Side-chain changes in a nanobody against YqfC

The site on sporulation protein YqfC from Halolactibacillus miurensis poses a mixed chemical problem. Its two short strands and adjoining loops set leucine, methionine and valine side chains beside polar groups and exposed backbone, so a binder must cover greasy surface without stranding hydrogen-bonding partners. All structures and outcomes here are computed, and none comes from a laboratory measurement.

Target sequence: MKPSMSKLTEMTQLINQVNINLVGDHLMVISRYEQLLMLSQSQIKVQLQHKYVTIHGEDLVVNILTVERLEVTGTIEAIRFEGR

Starting nanobody: QVQLQESGGGLVQPGGSLRLSCAASGSISEILFAGWYRQAPGKQREQVATIDFLDRPNYADSVKGRFTISRDNAKNTVYLQMNSLKPEDTAVYYCNALYRGLGGRNSDSWGQGTQVTVSS

Modelled complex:
Amino acid sequence: MKPSMSKLTEMTQLINQVNINLVGDHLMVISRYEQLLMLSQSQIKVQLQHKYVTIHGEDLVVNILTVERLEVTGTIEAIRFEGR
Amino acid sequence: QVQLQESGGGLVQPGGSLRLSCAASGSISEILFAGWYRQAPGKQREQVATIDFLDRPNYADSVKGRFTISRDNAKNTVYLQMNSLKPEDTAVYYCNALYRGLGGRNSDSWGQGTQVTVSS
């Protein structure tokens, strides 16, 4: 039988979170983000629903920026989530 | 290839206003993301205001209610209206923009900076 309604609600909330996919340390694809906040070659900040994430690296470039997809290339060194 | 030129900086008394402009020149199809950053002597460069391709602004807490970012996509120009200026706003202000160039690749560029000095 299917999960309970409470369990299904929890699963729906999890799959609607930001999704970050790394391909090695040179390509990052972010989906379900709210807004790009800052861009530099060493840092990129992205607003999520209730926190933001900072990507640290070198030679960072935003290759794609659409409502559904943010694509970063460069040397990705760290990803830090911080609350708001 | 793409060059950003800031203008509008200068010396102003506390409580005054300035309007910064950042004009992009070169082969640009559109600006996708742009912002103003500032750096005071001995400090790290900090974000002041950004605007995305949906015209959604974001501001540092220290400037909310006093500064307004906007853009004119037809002129490839980004503006920062700075009101109620304080001595703490003294810094070199830099423009940054992410743009789509010829060939469809995204790229970003920084301007050379414009000095804003707020002194009593």
């Amino acid at each position: 039988m299917k999960p309970s309604m409470s369990k299904l609600t929890e699963m729906t909330q999890l799959i609607n979170q930001v999704n970050i996919n790394l391909v090695g340390d040179h390509l990052m694809v972010i989906s379900r983000y709210e807004q790009l906040l800052m861009l530099s070659q060493s840092q990129i900040k992205v607003q999520l629903q209730h926190k933001y994430v900072t990507i640290h690296g070198e030679d960072l470039v935003v290759n794609i920026l659409t409502v559904e997809r943010l694509e970063v290339t460069g040397t990705i060194e760290a990803i830090r989530f911080e609350g708001r | 290839q793409v060059q950003l030129q800031e203008s509008g900086g200068g010396l102003v008394q506390p409580g005054g206003s300035l309007r910064l402009s950042c004009a992009a020149s070169g082969s640009i199809s559109e600006i996708l993301f742009a912002g103003w950053y500032r750096q005071a002597p001995g400090k790290q460069r900090e974000q002041v205001a950004t605007i995305d391709f949906l015209d959604r602004p974001n501001y540092a807490d220290s400037v909310k209610g006093r500064f307004t970012i906007s853009r004119d996509n037809a002129k490839n120009t980004v503006y920062l209206q700075m009101n109620s200026l304080k001595p703490e706003d003294t810094a070199v202000y830099y423009c940054n923009a992410l743009y789509r160039g010829l060939g469809g690749r995204n790229s970003d560029s920084w301007g050379q900076g414009t000095q804003v000095t707020v002194s009593s």

Residues are numbered sequentially along each chain, without an antibody numbering scheme. Every change is to the nanobody and is judged against the current lead, initially the starting design.

Round 1 makes Phe33Tyr in CDR1, and predicted affinity falls. Phenylalanine lies against target Leu36, Leu37, Met38 and Leu39. Tyrosine adds a hydrogen bond to the Leu39 backbone but loses Leu37, suggesting that a hydroxyl fits poorly in this nonpolar patch.

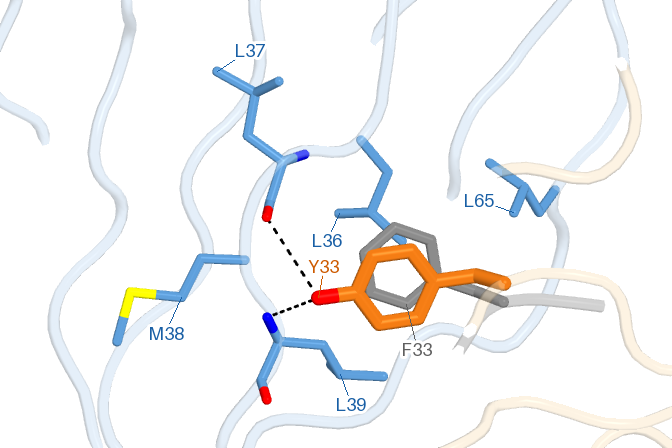
Phe33Tyr beside target Leu36, Leu37, Met38 and Leu39, with the old side chain gray, the new one orange and target residues blue. The close-ups each come from a single predicted structure, whose polar contacts are dashed; a bond that most other predictions lack is treated as absent in the text.

Round 2 pairs Phe53Leu in CDR2 with Ser107Lys in CDR3, and the design is predicted to bind more tightly. Leucine keeps target Thr66 and Val67 but gives up Leu65, while neither residue at 107 makes steady contact. The contacts do not explain the gain, and both changes enter the current lead.

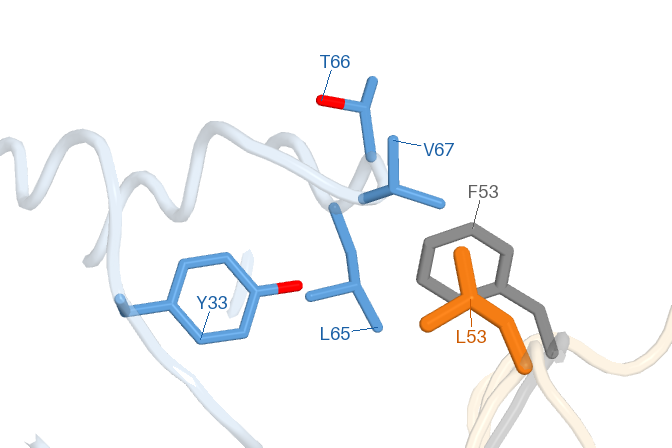
Phe53Leu near target Leu65, Thr66 and Val67.

With Asp52Glu in CDR2, round 3 yields a far poorer predicted binder. Aspartate only grazes target Gln35 and Leu36, yet the glutamate variant cannot be placed reliably on the target. The charge is unchanged, so the extra length may be hard to accommodate.

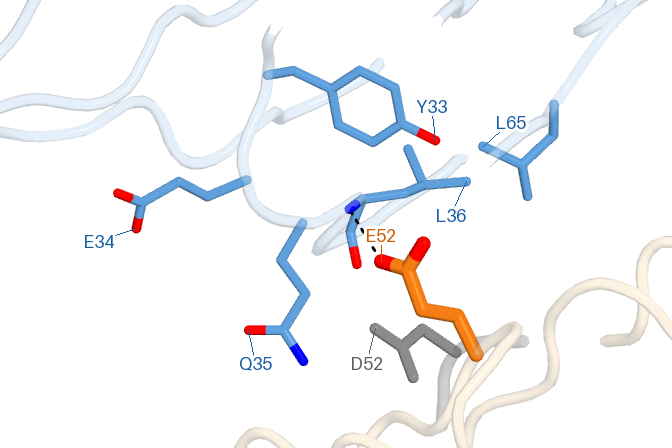
Asp52Glu near target Glu34, Gln35 and Leu36.

Round 4 combines Thr50Asp in CDR2 with Arg105Tyr in CDR3, and predicted affinity falls sharply. Thr50 had touched target Leu37 and hydrogen-bonded to its backbone, while Arg105 only brushed Asn63. No dependable binding geometry emerges. A charge beside Leu37 could be costly, but the two changes cannot be separated.

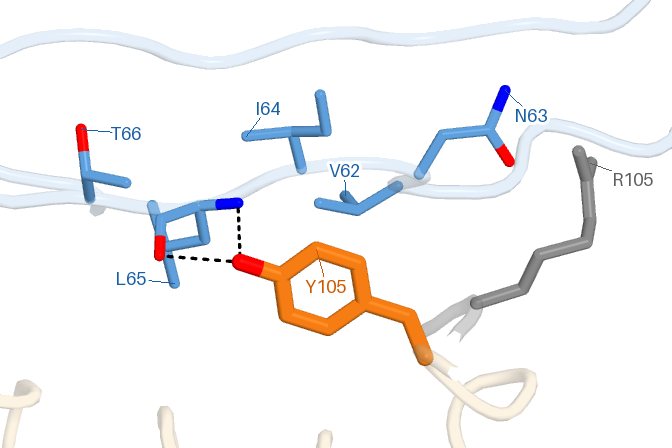
Arg105Tyr near target Val62, Asn63 and Ile64.

Leu98Val in CDR3, tested in round 5, is inferior by the score. Leucine reaches target Leu39, Val62 and Leu65, bridging both strands, whereas valine just skims the two leucines. Binder Phe33 gains Leu65 and Asn106 gains Ile64, apparently without making up for the shorter side chain.

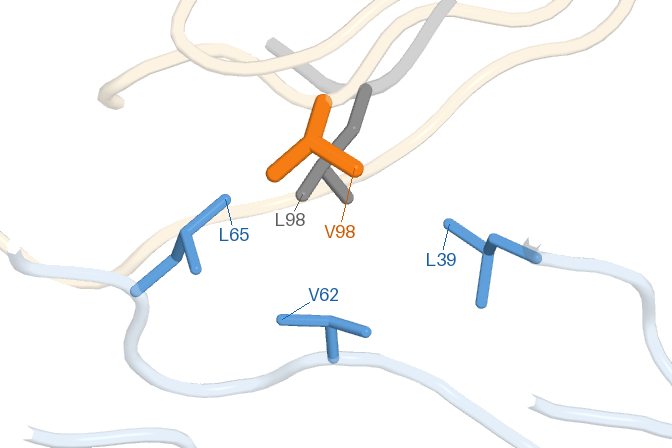
Leu98Val among target Leu39, Val62 and Leu65.

Round 6 introduces Arg56Thr in CDR2 and Arg105Ser, and the design is predicted to bind much more weakly. Thr56 retains the main-chain hydrogen bond to target Gln35, and binder Pro57 adds another, but arginine's bond to the Glu34 backbone and its packing against Gln35 disappear. Ser105 loses a marginal contact with Asn63. Position 56 is the likelier cause, though it is not isolated.

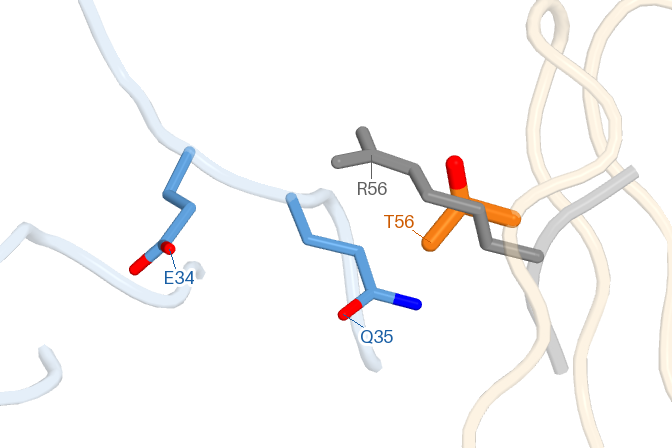
Arg56Thr beside target Glu34 and Gln35.

In round 7, Asp108Leu in CDR3 raises predicted affinity. Aspartate had hardly met target Leu39, while leucine rests against both Leu39 and Ser40. Hydrogen bonds also appear from binder Asn96 to the Leu39 backbone, Trp110 to Gln41, and the Pro57 backbone to Gln35. Replacing a charge beside a leucine with hydrocarbon plausibly seats the nanobody more closely, and the change joins the current lead.

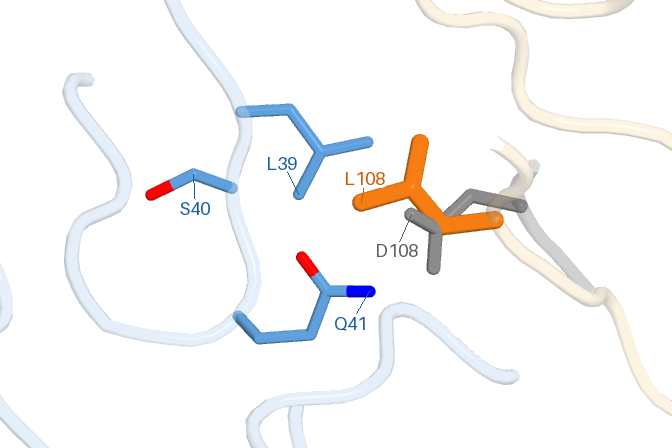
Asp108Leu beside target Leu39, Ser40 and Gln41.

Round 8 applies Phe33Leu and Leu53Phe, giving a poorer predicted binder. Of four target partners at position 33, only Leu36 remains. Phe53 extends from Thr66 to Leu65 and Val67, and binder Gln47 gains a hydrogen bond to the Leu37 backbone, but these may not offset the loss of the broad ring at 33.

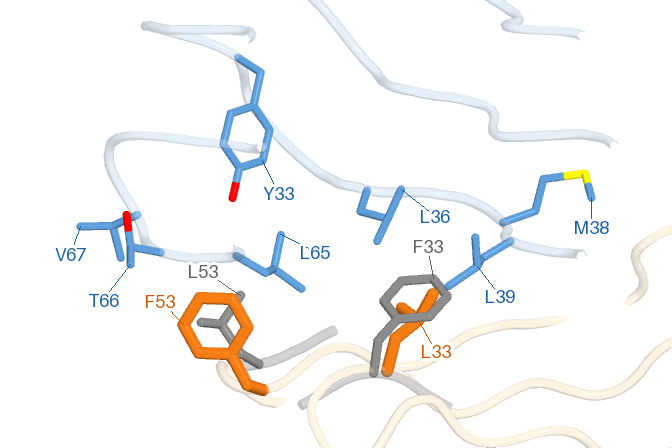
Phe33Leu and Leu53Phe with target Leu36, Met38, Leu39, Leu65, Thr66 and Val67.

Leu54Tyr and Arg56Glu, both in CDR2, lower predicted affinity in round 9. Tyr54 touches target Val67 as leucine did, though binder Leu53 leaves Thr66. Glu56 loses the hydrogen bond to the Glu34 backbone and most contact with Gln35. Glutamate cannot donate that bond and may repel Glu34, although the tyrosine could share responsibility.

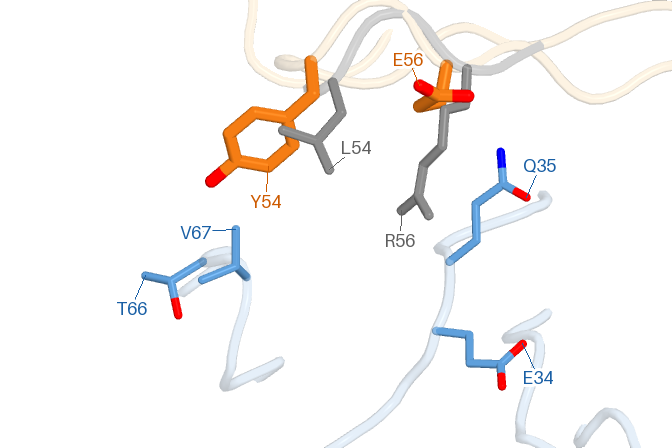
Arg56Glu and Leu54Tyr near target Glu34, Gln35, Thr66 and Val67.

Round 10 tests Leu98Pro, which is far inferior by the score. Proline keeps target Leu39 but loses Val62 and Leu65. The interface also rearranges: binder Tyr37 shifts its hydrogen bond from the Leu39 backbone to that of Leu37, Thr50 loses its own, and Asp52 and Asn58 bond to Gln35. Proline probably shares valine's lack of reach and may also distort the backbone.

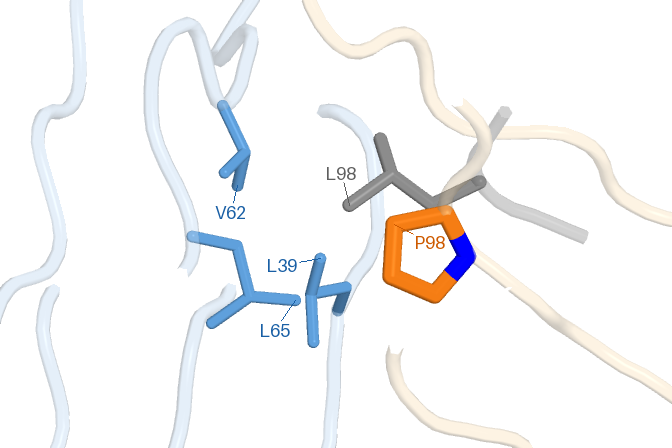
Leu98Pro among target Leu39, Val62 and Leu65.

Leu53Phe and Pro57Thr in CDR2 leave predicted affinity essentially unchanged in round 11, and neither is kept. Phe53 adds target Leu65 and Val67 to Thr66, while binder Leu54 loses Val67. Thr57 preserves the bond to Gln35, as is reasonable for one made through the main chain. A larger footprint at 53 brings no evident benefit here.

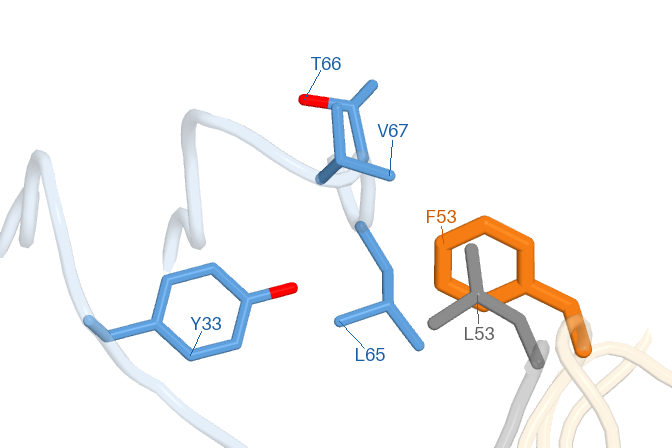
Leu53Phe near target Leu65, Thr66 and Val67.

Round 12 brings Leu32Phe in CDR1 together with Thr50Ile, and the design is predicted to bind more weakly. Either residue at 32 only grazes target Leu65. Ile50 touches Gln35 and Leu37 but lacks the hydroxyl to bond with the Leu37 backbone, a plausible cost. Around Gln35, binder Asp52 and Asn58 gain hydrogen bonds while Arg56 and Pro57 lose contacts.

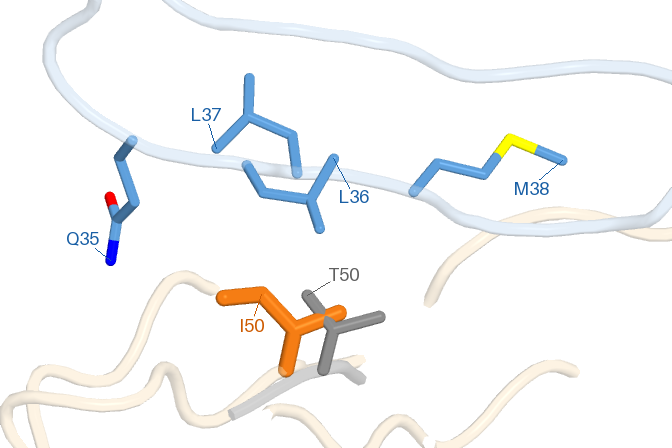
Thr50Ile beside target Gln35, Leu36, Leu37 and Met38.

Predicted affinity falls with Leu108Thr in round 13. Threonine holds neither target Leu39 nor Ser40, and the hydrogen bonds from binder Asn96 and Trp110 vanish. Removing aspartate's charge therefore seems insufficient without nonpolar bulk in its place.

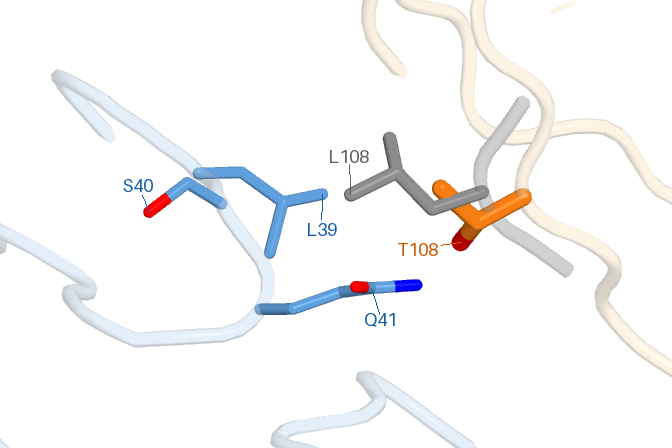
Leu108Thr beside target Leu39, Ser40 and Gln41.

Round 14 makes Asp52Pro, a poorer predicted binder. Proline retains only a faint contact with target Leu36, while binder Phe33 loses Leu37, Leu53 loses Thr66, and Arg56 loses its bond to Glu34. Together with the glutamate result, this suggests that Asp52 shapes CDR2 and positions its neighbors.

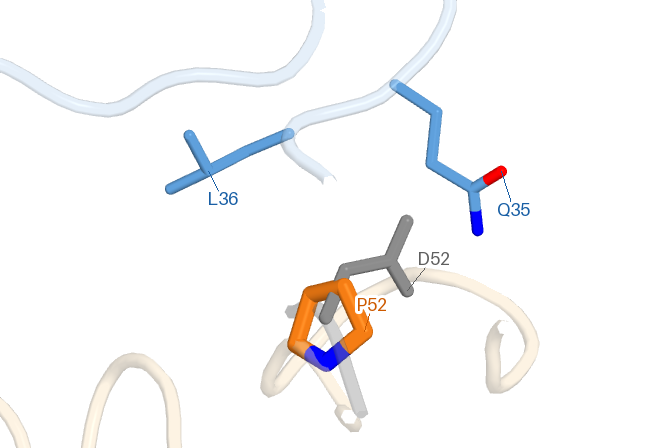
Asp52Pro near target Gln35 and Leu36.

Asn106Leu in CDR3 is superior by the score in round 15. Asparagine had hydrogen-bonded to the backbone of target Val62 and Asn63. Leucine forfeits those bonds and lies along Val62, Asn63 and Ile64. Covering this partly greasy stretch is apparently worth more than bonds that water can also supply. The change is carried into the current lead.

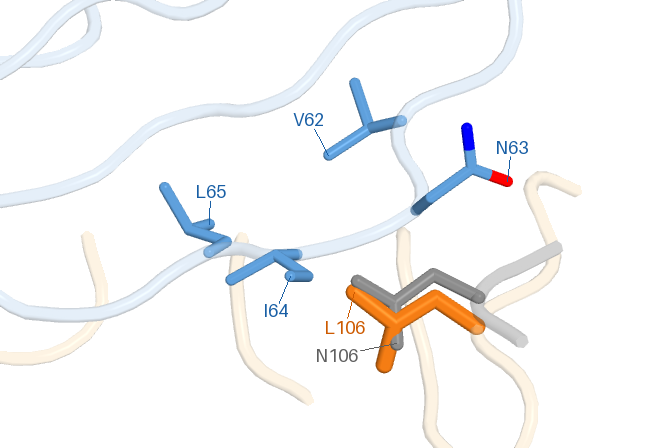
Asn106Leu along target Val62, Asn63, Ile64 and Leu65.

Round 16 tries Leu108Phe, and predicted affinity holds about level, so leucine stays. The ring keeps target Leu39 and Ser40 and also reaches Gln41. Either large nonpolar residue appears to fill this position adequately.

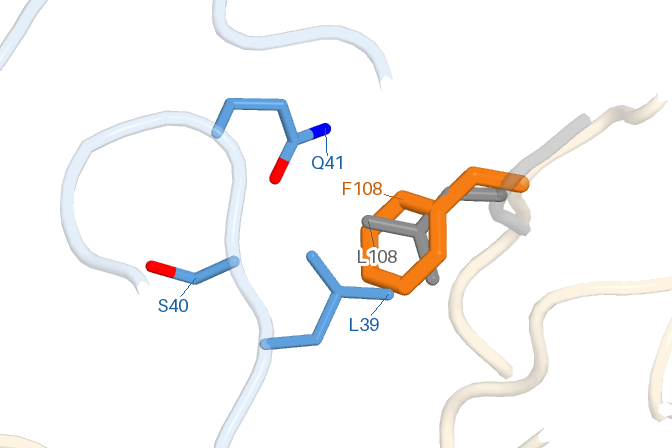
Leu108Phe beside target Leu39, Ser40 and Gln41.

With Asn96Asp in CDR3, the round 17 design is predicted to bind more weakly. The hydrogen bond to the target Leu39 backbone is lost, as is that from binder Trp110 to Gln41. Asparagine's amide can donate to a backbone carbonyl and a carboxylate cannot, which likely explains the decline.

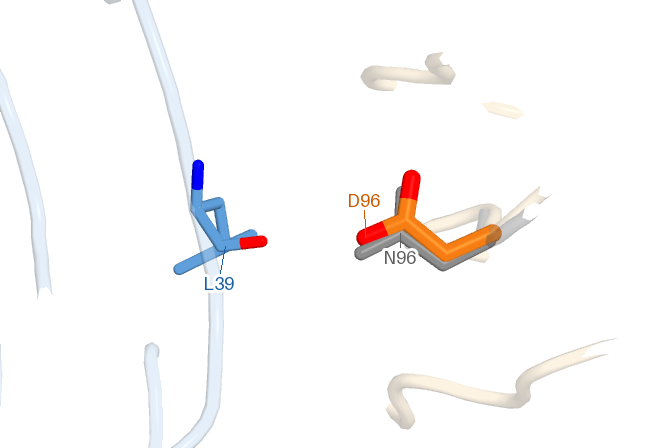
Asn96Asp beside target Leu39.

Round 18 combines Phe33Tyr with Leu106Trp, and predicted affinity falls steeply. Tyr33 again trades target Leu37 for a bond to the Leu39 backbone, Trp106 touches the same three residues as leucine, and binder Gln47 loses Met38. The drop exceeds that for tyrosine alone in an earlier lead, so tryptophan's bulk may add a penalty.

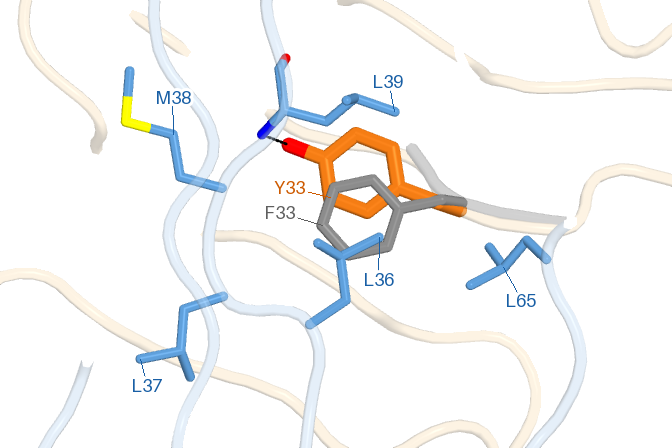
Phe33Tyr beside target Leu36, Leu37, Met38 and Leu39.

Asn58Ser in CDR2 makes little difference by the score in round 19 and is not adopted. Asparagine rests against target Leu37, whereas serine only brushes Leu37 and Gln35, so this contact seems to contribute little.

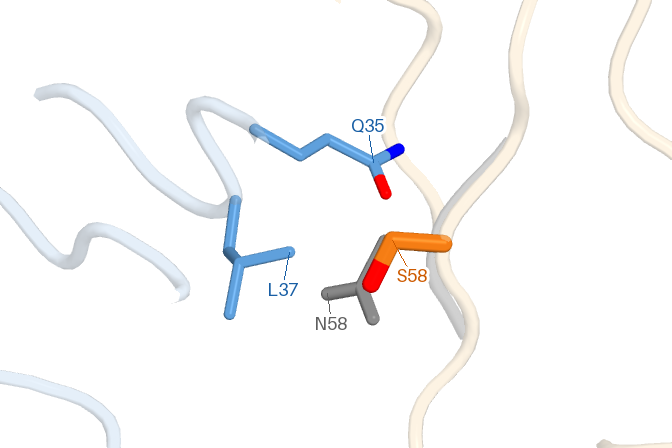
Asn58Ser near target Gln35 and Leu37.

The best design is the round 15 lead, carrying Phe53Leu, Asn106Leu, Ser107Lys and Asp108Leu. It is predicted to bind far more tightly than the starting nanobody, and its interface is modelled with confidence.

Final nanobody: QVQLQESGGGLVQPGGSLRLSCAASGSISEILFAGWYRQAPGKQREQVATIDLLDRPNYADSVKGRFTISRDNAKNTVYLQMNSLKPEDTAVYYCNALYRGLGGRLKLSWGQGTQVTVSS

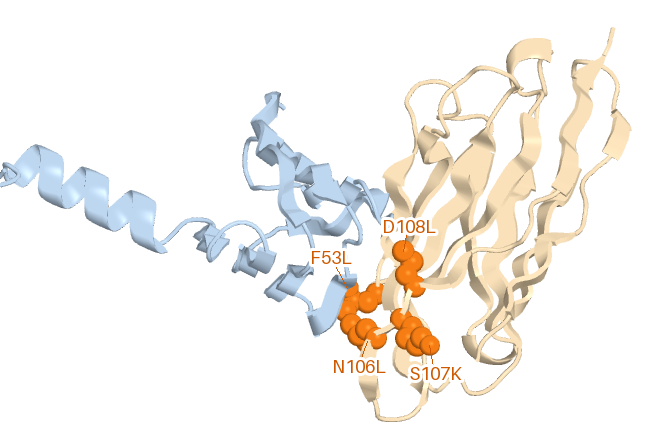
The final complex, with the target pale blue, the binder pale orange and side chains that differ from the start as orange spheres.

The predictions favor a binder that covers the target's nonpolar side chains with residues of adequate reach: phenylalanine at 33 over target Leu36 to Leu39, leucine at 98 between the strands, leucine at 106 along Val62 to Ile64, and leucine or phenylalanine at 108 against Leu39 and Ser40. They also favor hydrogen-bond donors facing the backbone of the first strand, namely binder Asn96 and, on evidence from paired changes, Thr50 and Arg56. Framework Tyr37 and Trp110 contribute contacts but are untested. Asp52 is best retained despite its slight contact, while positions 53, 57 and 58 appear more tolerant.

The computed results argue against smaller side chains at 33, 98 and 108, tyrosine at 33, proline at 52 or 98, and glutamate at 52. They also disfavor acidic residues at 96 and 108, and probably at 50 and 56.